# Reading a nanobody's interface with a LytTR domain

The nanobody covers a patch of short helices, loops and neighboring strand on an HTH LytTR-type domain-containing protein from Paenibacillus. This surface mixes hydrophobic and polar side chains with exposed backbone. Every structure and every verdict on binding here comes from computation, not experiment.

Target sequence: MIPIVNSQGSIMVVNISDIISISLLKGEIEIRTRTRRGRPLRSLNEYEQYLFPLGFEKASKSEIVNTNQIWRFCEQNQTLYFDKNRKIKGIKVSRRNQRNFKAL

Starting nanobody: QVQLVETGGGLVQPGGSLRLSCTASGFEYRFGLMHWVRQAPGKGLEWLSSITGISGRTSYADSVKGRFTISRDNAKNTLYLQMNSLQPDDTAVYFCARFMFGGGSFLGGYWGQGTQVTVSS

Predicted structure:
Amino acid sequence: MIPIVNSQGSIMVVNISDIISISLLKGEIEIRTRTRRGRPLRSLNEYEQYLFPLGFEKASKSEIVNTNQIWRFCEQNQTLYFDKNRKIKGIKVSRRNQRNFKAL
Amino acid sequence: QVQLVETGGGLVQPGGSLRLSCTASGFEYRFGLMHWVRQAPGKGLEWLSSITGISGRTSYADSVKGRFTISRDNAKNTLYLQMNSLQPDDTAVYFCARFMFGGGSFLGGYWGQGTQVTVSS
């Protein structure tokens, strides 16, 4: 469980398994689930050492994704999707990281 | 439909070795974190080992570190557990699983049926 602060200043708790991605947006860290967004109470470095063994991976310099949440990687637009109907905003994978997500 | 199927269990003498396999189908195997978990008679579930899909990071419980080795072959959708120096306390049903820990308890995931390992003279 990770506490986050939403845009209204309220603290809520999210399950690590529900996290889709962790992003660096204009110097601020944002945790995103399917239904919630917020900033963590701890530094990103404290979470990374805990999260990478749990299957989180870098998609770019500014994005860490929960690989357990990936539905598909689209090679046409180099984007990770998290649901079949693409209702959840996808994450573009940087050129350096694309080979990690391509099919064999 | 998602399936995980363990094989390779059996009877082995103390000090012996076994290799367990788990074949996966019905989902995008190569991205996901995979686990081995066991349940000894009359006891709760014991997490043993995990391996990440992309980077291949491994982790082990202290009880098996140095004796057990987790590995995976993403091209064959197969997870392995090499078990060496087996002792009677390793007697259990061994499960292959795909789940994500959160808050110290099981979260939803996929589990195999388990394979019995018995270490006895």

Numbering runs sequentially along each chain, with no antibody scheme, and substitutions always belong to the binder. At the start, the binder's CDR1 loop lies against target Thr67, Asn68 and Phe101. CDR2 covers target Phe52 to Glu57, and CDR3 reaches target Ser17. Each candidate is made from the best design so far and compared with it.

## CDR1 and CDR2 around target Asn68 and Glu57

Q: How does L33E/R57P fare?

A: It ranks lower. Binder Leu33 originally rests on target Leu54 and forms a backbone hydrogen bond with target Asn68, while binder Arg57 lies against target Phe52. The candidate cannot be placed reliably, so its contacts are unknown. A charge beside leucine or a proline constraining CDR2 could be responsible.

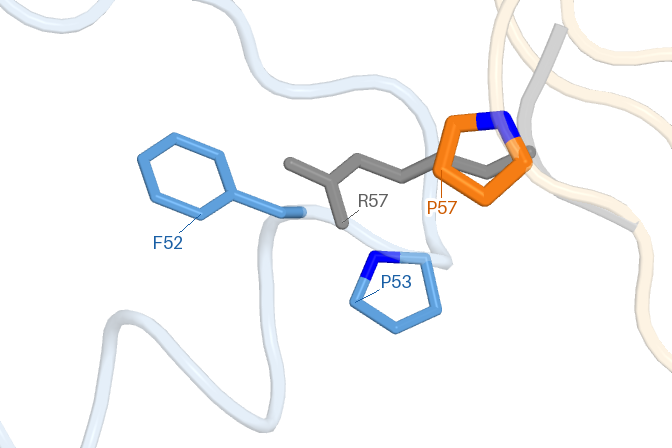
R57P near target Phe52 and Pro53, with the old side chain in gray, the new one in orange and target residues in blue. Throughout, dashed lines are the polar contacts of just the one model drawn; only those that persist from model to model count as bonds in the text.

Q: What does S55T do?

A: This candidate also ranks lower, with no dependable pose. Binder Ser55 hydrogen-bonds to target Glu57 through both backbone and side chain. Threonine keeps the hydroxyl, but its extra methyl may disturb the geometry of those bonds.

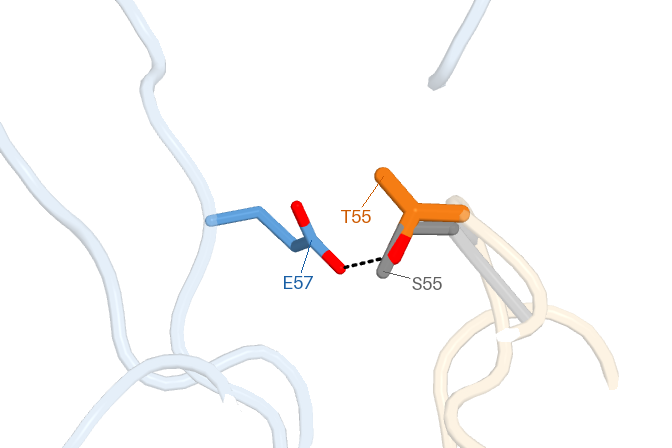
S55T beside target Glu57.

Q: Where does G32M land?

A: It ranks far higher and becomes the best design so far. Binder Gly32 only grazes target Asn68, whereas methionine packs against it, plausibly filling empty space with a flexible side chain. The gain comes even though binder Arg30 loses its hydrogen bond to the backbone of target Lys102.

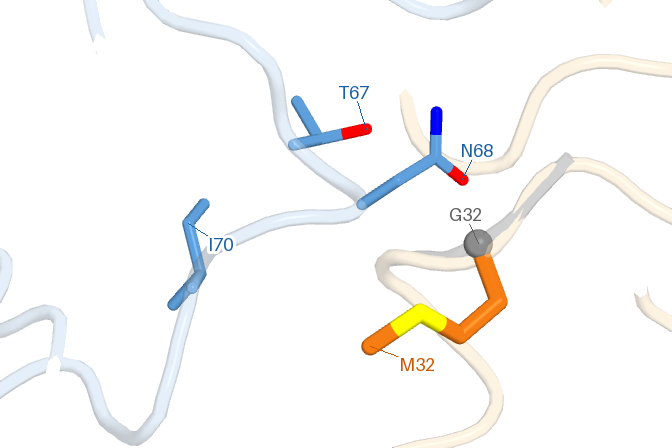
G32M with target Thr67, Asn68 and Ile70.

Q: What follows from I54R?

A: The design ranks far lower. Binder Ile54 nestles against target Glu57, Asn100 and Phe101, and with arginine no clear arrangement emerges. A nearby glutamate might seem to invite a positive charge, but the site appears to prefer a compact hydrophobic group.

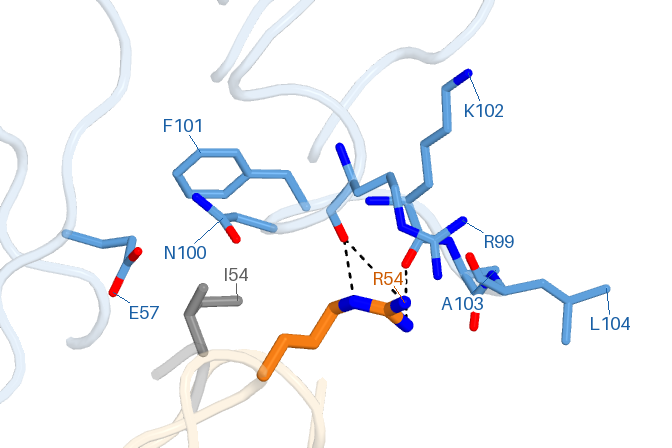
I54R among target Glu57, Asn100 and Phe101.

Q: How does M32S/G103T compare?

A: It ranks much lower, and its placement is uncertain. Serine is probably too short to reproduce the packing of binder Met32 on target Asn68. Threonine also adds bulk where binder Gly103 brushes target Ser17, so either substitution could contribute.

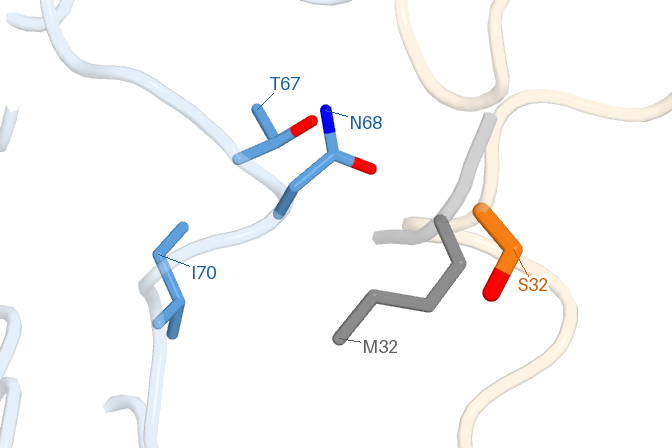
M32S near target Thr67, Asn68 and Ile70.

## CDR1 and its neighboring loops

Q: What happens with R30H/S59D/G102H?

A: The candidate ranks far lower and has no trustworthy pose. Binder Arg30 hydrogen-bonds to the backbone of target Phe101 and touches target Ala103, a reach histidine may lack. Binder Ser59 has no lasting contact and binder Gly102 only skims target Asn15 to Ser17, but their replacements may matter too.

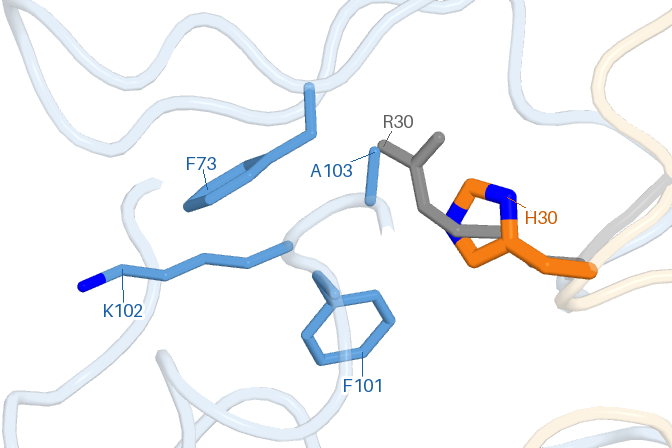
R30H beside target Phe101, Lys102 and Ala103.

Q: And L33V/F101W?

A: The ranking is essentially unchanged, and the pair is not carried forward. Binder Val33 keeps the backbone hydrogen bond to target Asn68 and packs there instead of on target Leu54. Binder Trp101 leans on target Leu54 as phenylalanine does. Keeping both positions hydrophobic seems to be tolerated.

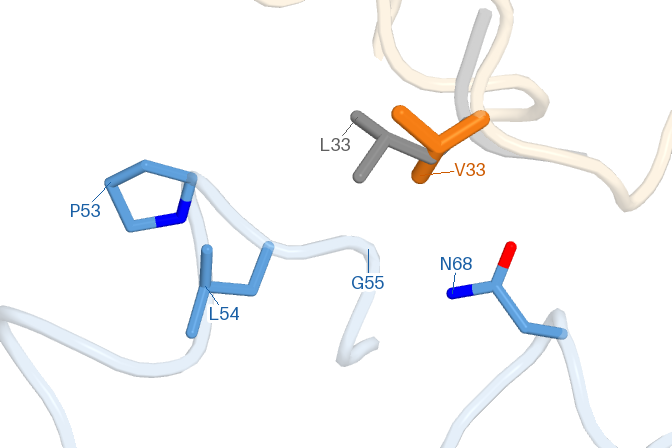
L33V with target Leu54 and Asn68.

Q: What is the effect of E28M/F31S/G103S?

A: It ranks far lower, and the nanobody shifts. Binder Phe31 packs against target Thr67, Ile70 and Phe101, with a backbone hydrogen bond to that threonine. Serine keeps only the target Phe101 contact and bonds to the backbone of target Asn100. Binder Met28 gives up glutamate's salt bridge to target Arg72 and settles on target Ile70 and Phe101, while binder position 103 still just grazes target Ser17.

The shift costs binder Arg30 and Leu33 their hydrogen bonds and brings that arginine near the like-charged target Arg99. Losing an aromatic anchor is a plausible cause, though it is not tested alone.

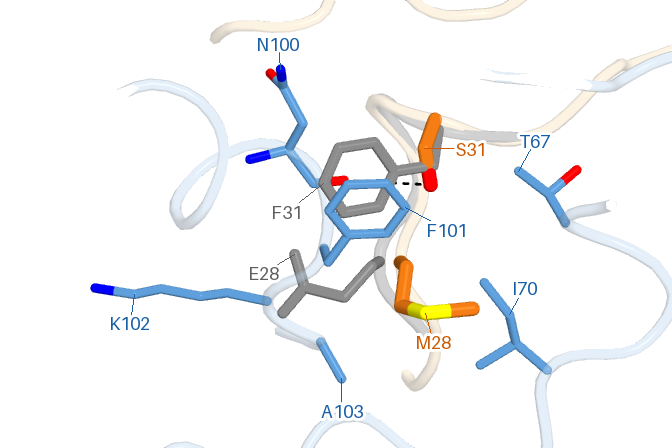
F31S and E28M near target Thr67, Ile70 and Phe101.

Q: Where does M32S/T52F fall in the ranking?

A: Far lower, with no settled pose. It shortens binder Met32 beside target Asn68 and puts a large ring where binder Thr52 fits against target Pro53 and Gly55. One substitution may open a gap while the other crowds the target's loop.

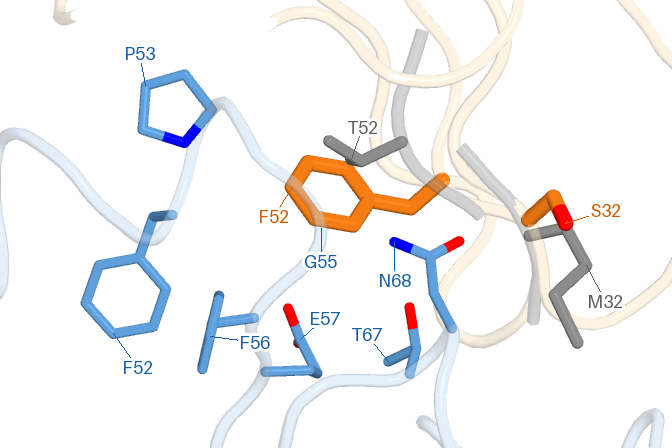
T52F and M32S with target Pro53, Gly55 and Asn68.

## CDR2 and CDR3 on either side of target Leu54

Q: What comes of I54K/F101L/G102T?

A: This set ranks much lower, and its contacts cannot be read reliably. Beforehand, binder Ile54 meets target Glu57, Asn100 and Phe101, binder Phe101 meets target Leu54, and binder Gly102 skims target Asn15 to Ser17. The result echoes I54R, suggesting that a long cation suits binder position 54 poorly, although the CDR3 substitutions may share the blame.

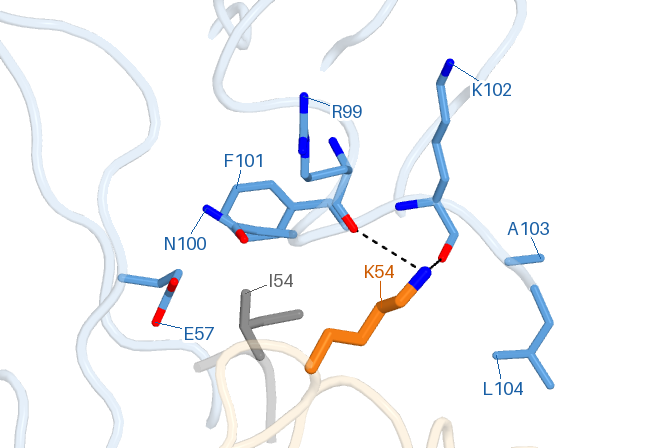
I54K among target Glu57, Asn100 and Phe101.

Q: How does the design respond to F101G/G108N?

A: It ranks higher, and both substitutions join Met32 in the best design so far. Binder position 101 loses its contact with target Leu54, and binder position 108 has no stable contact before or after. Meanwhile, binder Arg30 regains its hydrogen bond to the backbone of target Lys102. The local contacts do not explain the gain, which may come indirectly from loop shape.

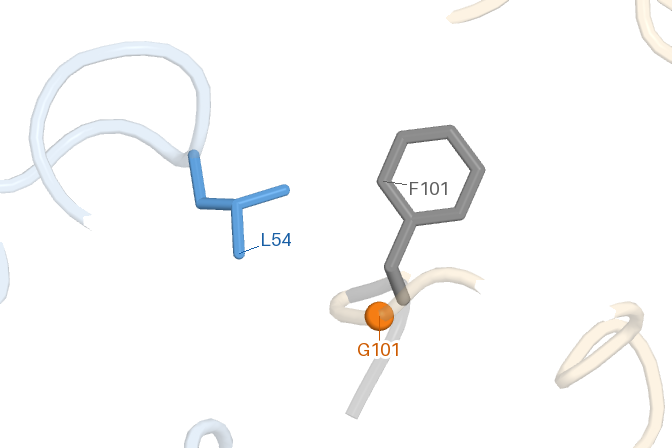
F101G beside target Leu54.

Q: What about L33R/R57K?

A: The pair ranks far lower and leaves the pose unresolved. Binder Leu33 normally packs on target Leu54 while its backbone bonds to target Asn68, and binder Arg57 rests on target Phe52. Both charged replacements of binder Leu33 accompany a drop, hinting at a hydrophobic preference, but both candidates also replace binder Arg57.

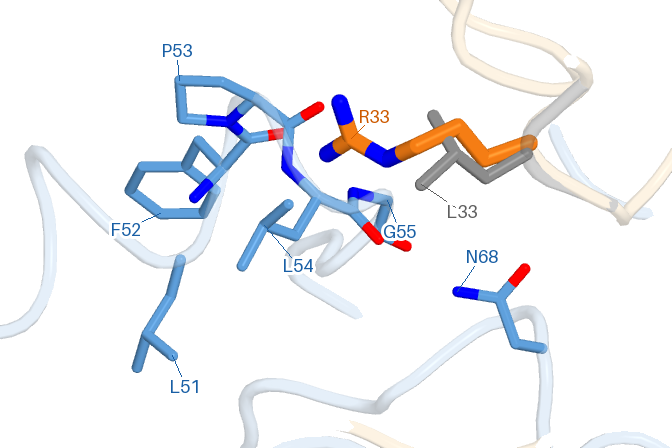
L33R near target Leu54 and Asn68.

## The span from target Phe52 to Lys102

Q: How does R30M/M32Q/T52L turn out?

A: It ranks far lower, without a reliable model of the complex. Methionine cannot donate the hydrogen bonds that binder Arg30 makes to the backbone of target Phe101 and Lys102. Glutamine also makes binder position 32 more polar beside target Asn68, and leucine enlarges binder position 52 beside target Pro53 and Gly55. Their effects cannot be separated.

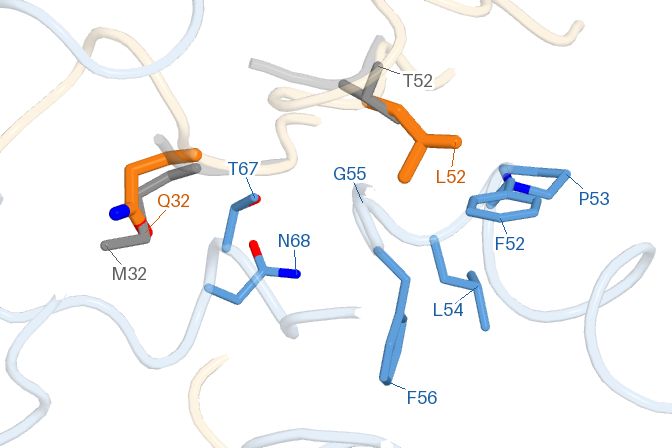
T52L and M32Q with target Pro53, Gly55 and Asn68.

Q: What does R30V/R57V bring?

A: A much lower rank and an uncertain placement. Binder Arg30 reaches target Phe101 to Ala103, and binder Arg57 reaches target Phe52. Short, nonpolar valines probably supply neither the first arginine's hydrogen bonds nor the second's long packing surface.

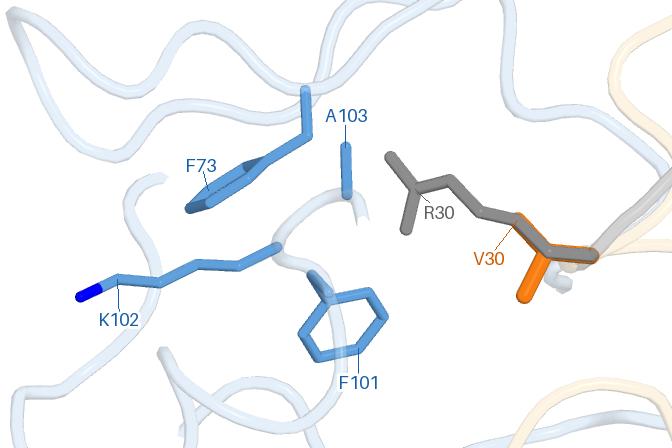
R30V near target Phe101, Lys102 and Ala103.

Q: Where does I54Y/S55N/R57Y stand?

A: It ranks far lower, and no convincing pose is found. The substitutions alter binder Ile54 against target Glu57, Thr67, Asn100 and Phe101, binder Ser55 at its bonds to target Glu57, and binder Arg57 against target Phe52. Two rings and an amide may be more than this close-fitting loop can accommodate.

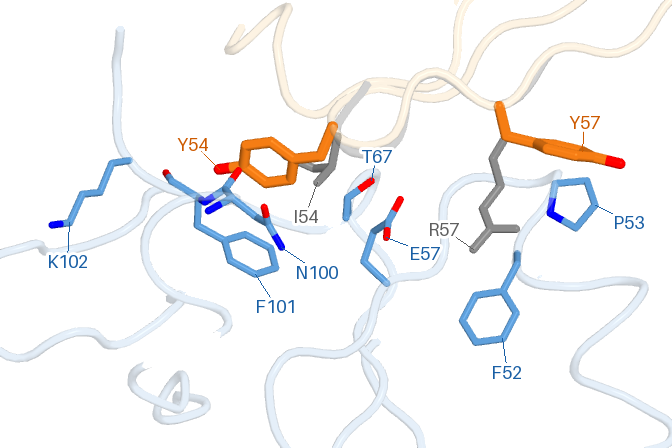
I54Y and R57Y with target Phe52, Glu57 and Phe101.

## Target Ser17 and the wider interface

Q: What is the result of Y29F/M32K/M100S?

A: The candidate ranks lower. Binder Lys32 still packs on target Asn68 and adds hydrogen bonds to the backbone of target Asn68 and Ile70. However, binder Ser100 loses methionine's contacts with target Ser17, Leu54, Phe56 and Asn68. Binder position 29 has no steady contact either way. Lost packing, or the cost of partly burying lysine, may outweigh the new bonds.

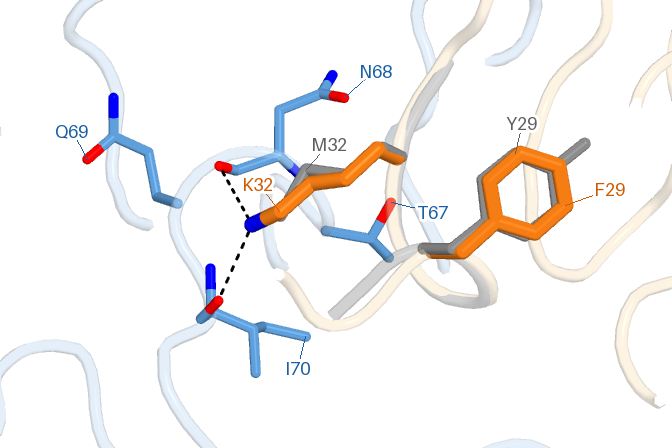
M32K and Y29F with target Asn68 and Ile70.

Q: How does M100P/G103P/G104E do?

A: It ranks higher, and all three substitutions are carried forward. Binder Pro100 keeps contact with target Ser17 and Asn68 but releases target Leu54 and Phe56. Binder positions 103 and 104 make no persistent contact before or after. Contacts alone do not account for the improvement, though the prolines may stiffen CDR3 in a useful shape.

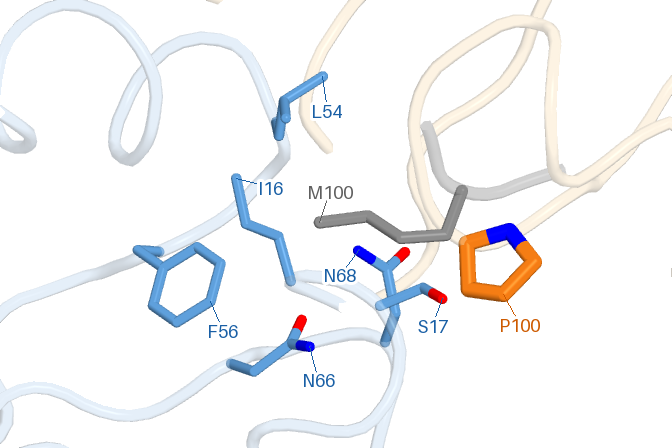
M100P near target Ser17, Leu54, Phe56 and Asn68.

Q: What happens with R30M/R57I?

A: The design ranks far lower and cannot be positioned with confidence. It removes the binder Arg30 side chain that bonds to the backbone of target Phe101 and Lys102, and shortens binder position 57 beside target Phe52. As with the valines, nonpolar groups seem unable to stand in for this pair of arginines.

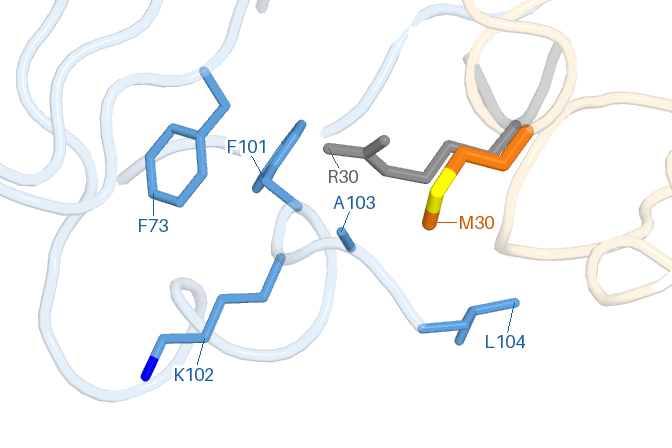
R30M beside target Phe101, Lys102 and Ala103.

## The whole interface

The best design overall carries G32M/M100P/F101G/G103P/G104E/G108N. It ranks far higher than the start, and its interface is predicted with confidence.

Final sequence: QVQLVETGGGLVQPGGSLRLSCTASGFEYRFMLMHWVRQAPGKGLEWLSSITGISGRTSYADSVKGRFTISRDNAKNTLYLQMNSLQPDDTAVYFCARFPGGPESFLNGYWGQGTQVTVSS

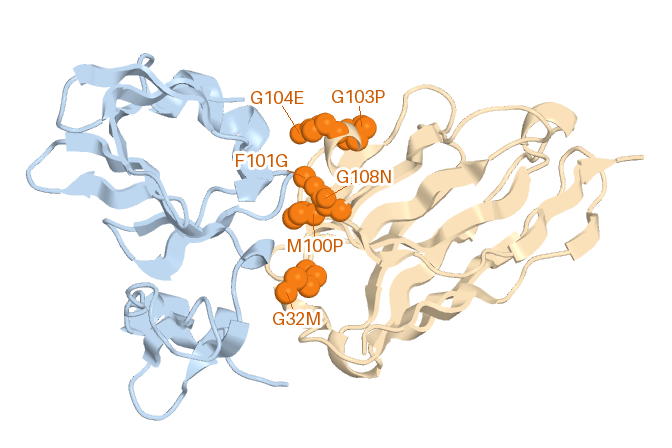
The final complex, with the target in pale blue, the binder in pale orange and side chains that differ from the start as orange spheres.

The predictions favor an interface carried by CDR1 and CDR2. In CDR1, binder Arg30 offers a long hydrogen-bond donor to the backbone of target Phe101 and Lys102, and binder Phe31 sets a ring among target Thr67, Ile70 and Phe101. Binder Met32, the only gain traced to a single substitution, packs against target Asn68. Binder position 33 appears to suit a hydrophobic residue such as leucine or valine, with its backbone bonded to that same asparagine.

In CDR2, the models favor the binder's small Thr52 against target Pro53 and Gly55, and its hydrophobic Ile54 against target Glu57, Asn100 and Phe101. They also keep binder Ser55 bonded to target Glu57 and binder Arg57 along target Phe52. CDR3 can touch more lightly, with binder Pro100 on target Ser17 and Asn68.

The clearest things to avoid are arginine at binder position 54 and threonine at 55, each tested alone. Combined substitutions also argue against replacing binder Arg30 or Arg57, shrinking binder positions 31 or 32, charging 33 or enlarging 52. In these predictions, a close fit that preserves hydrogen bonds involving the backbone is a better guide than simply adding contacts.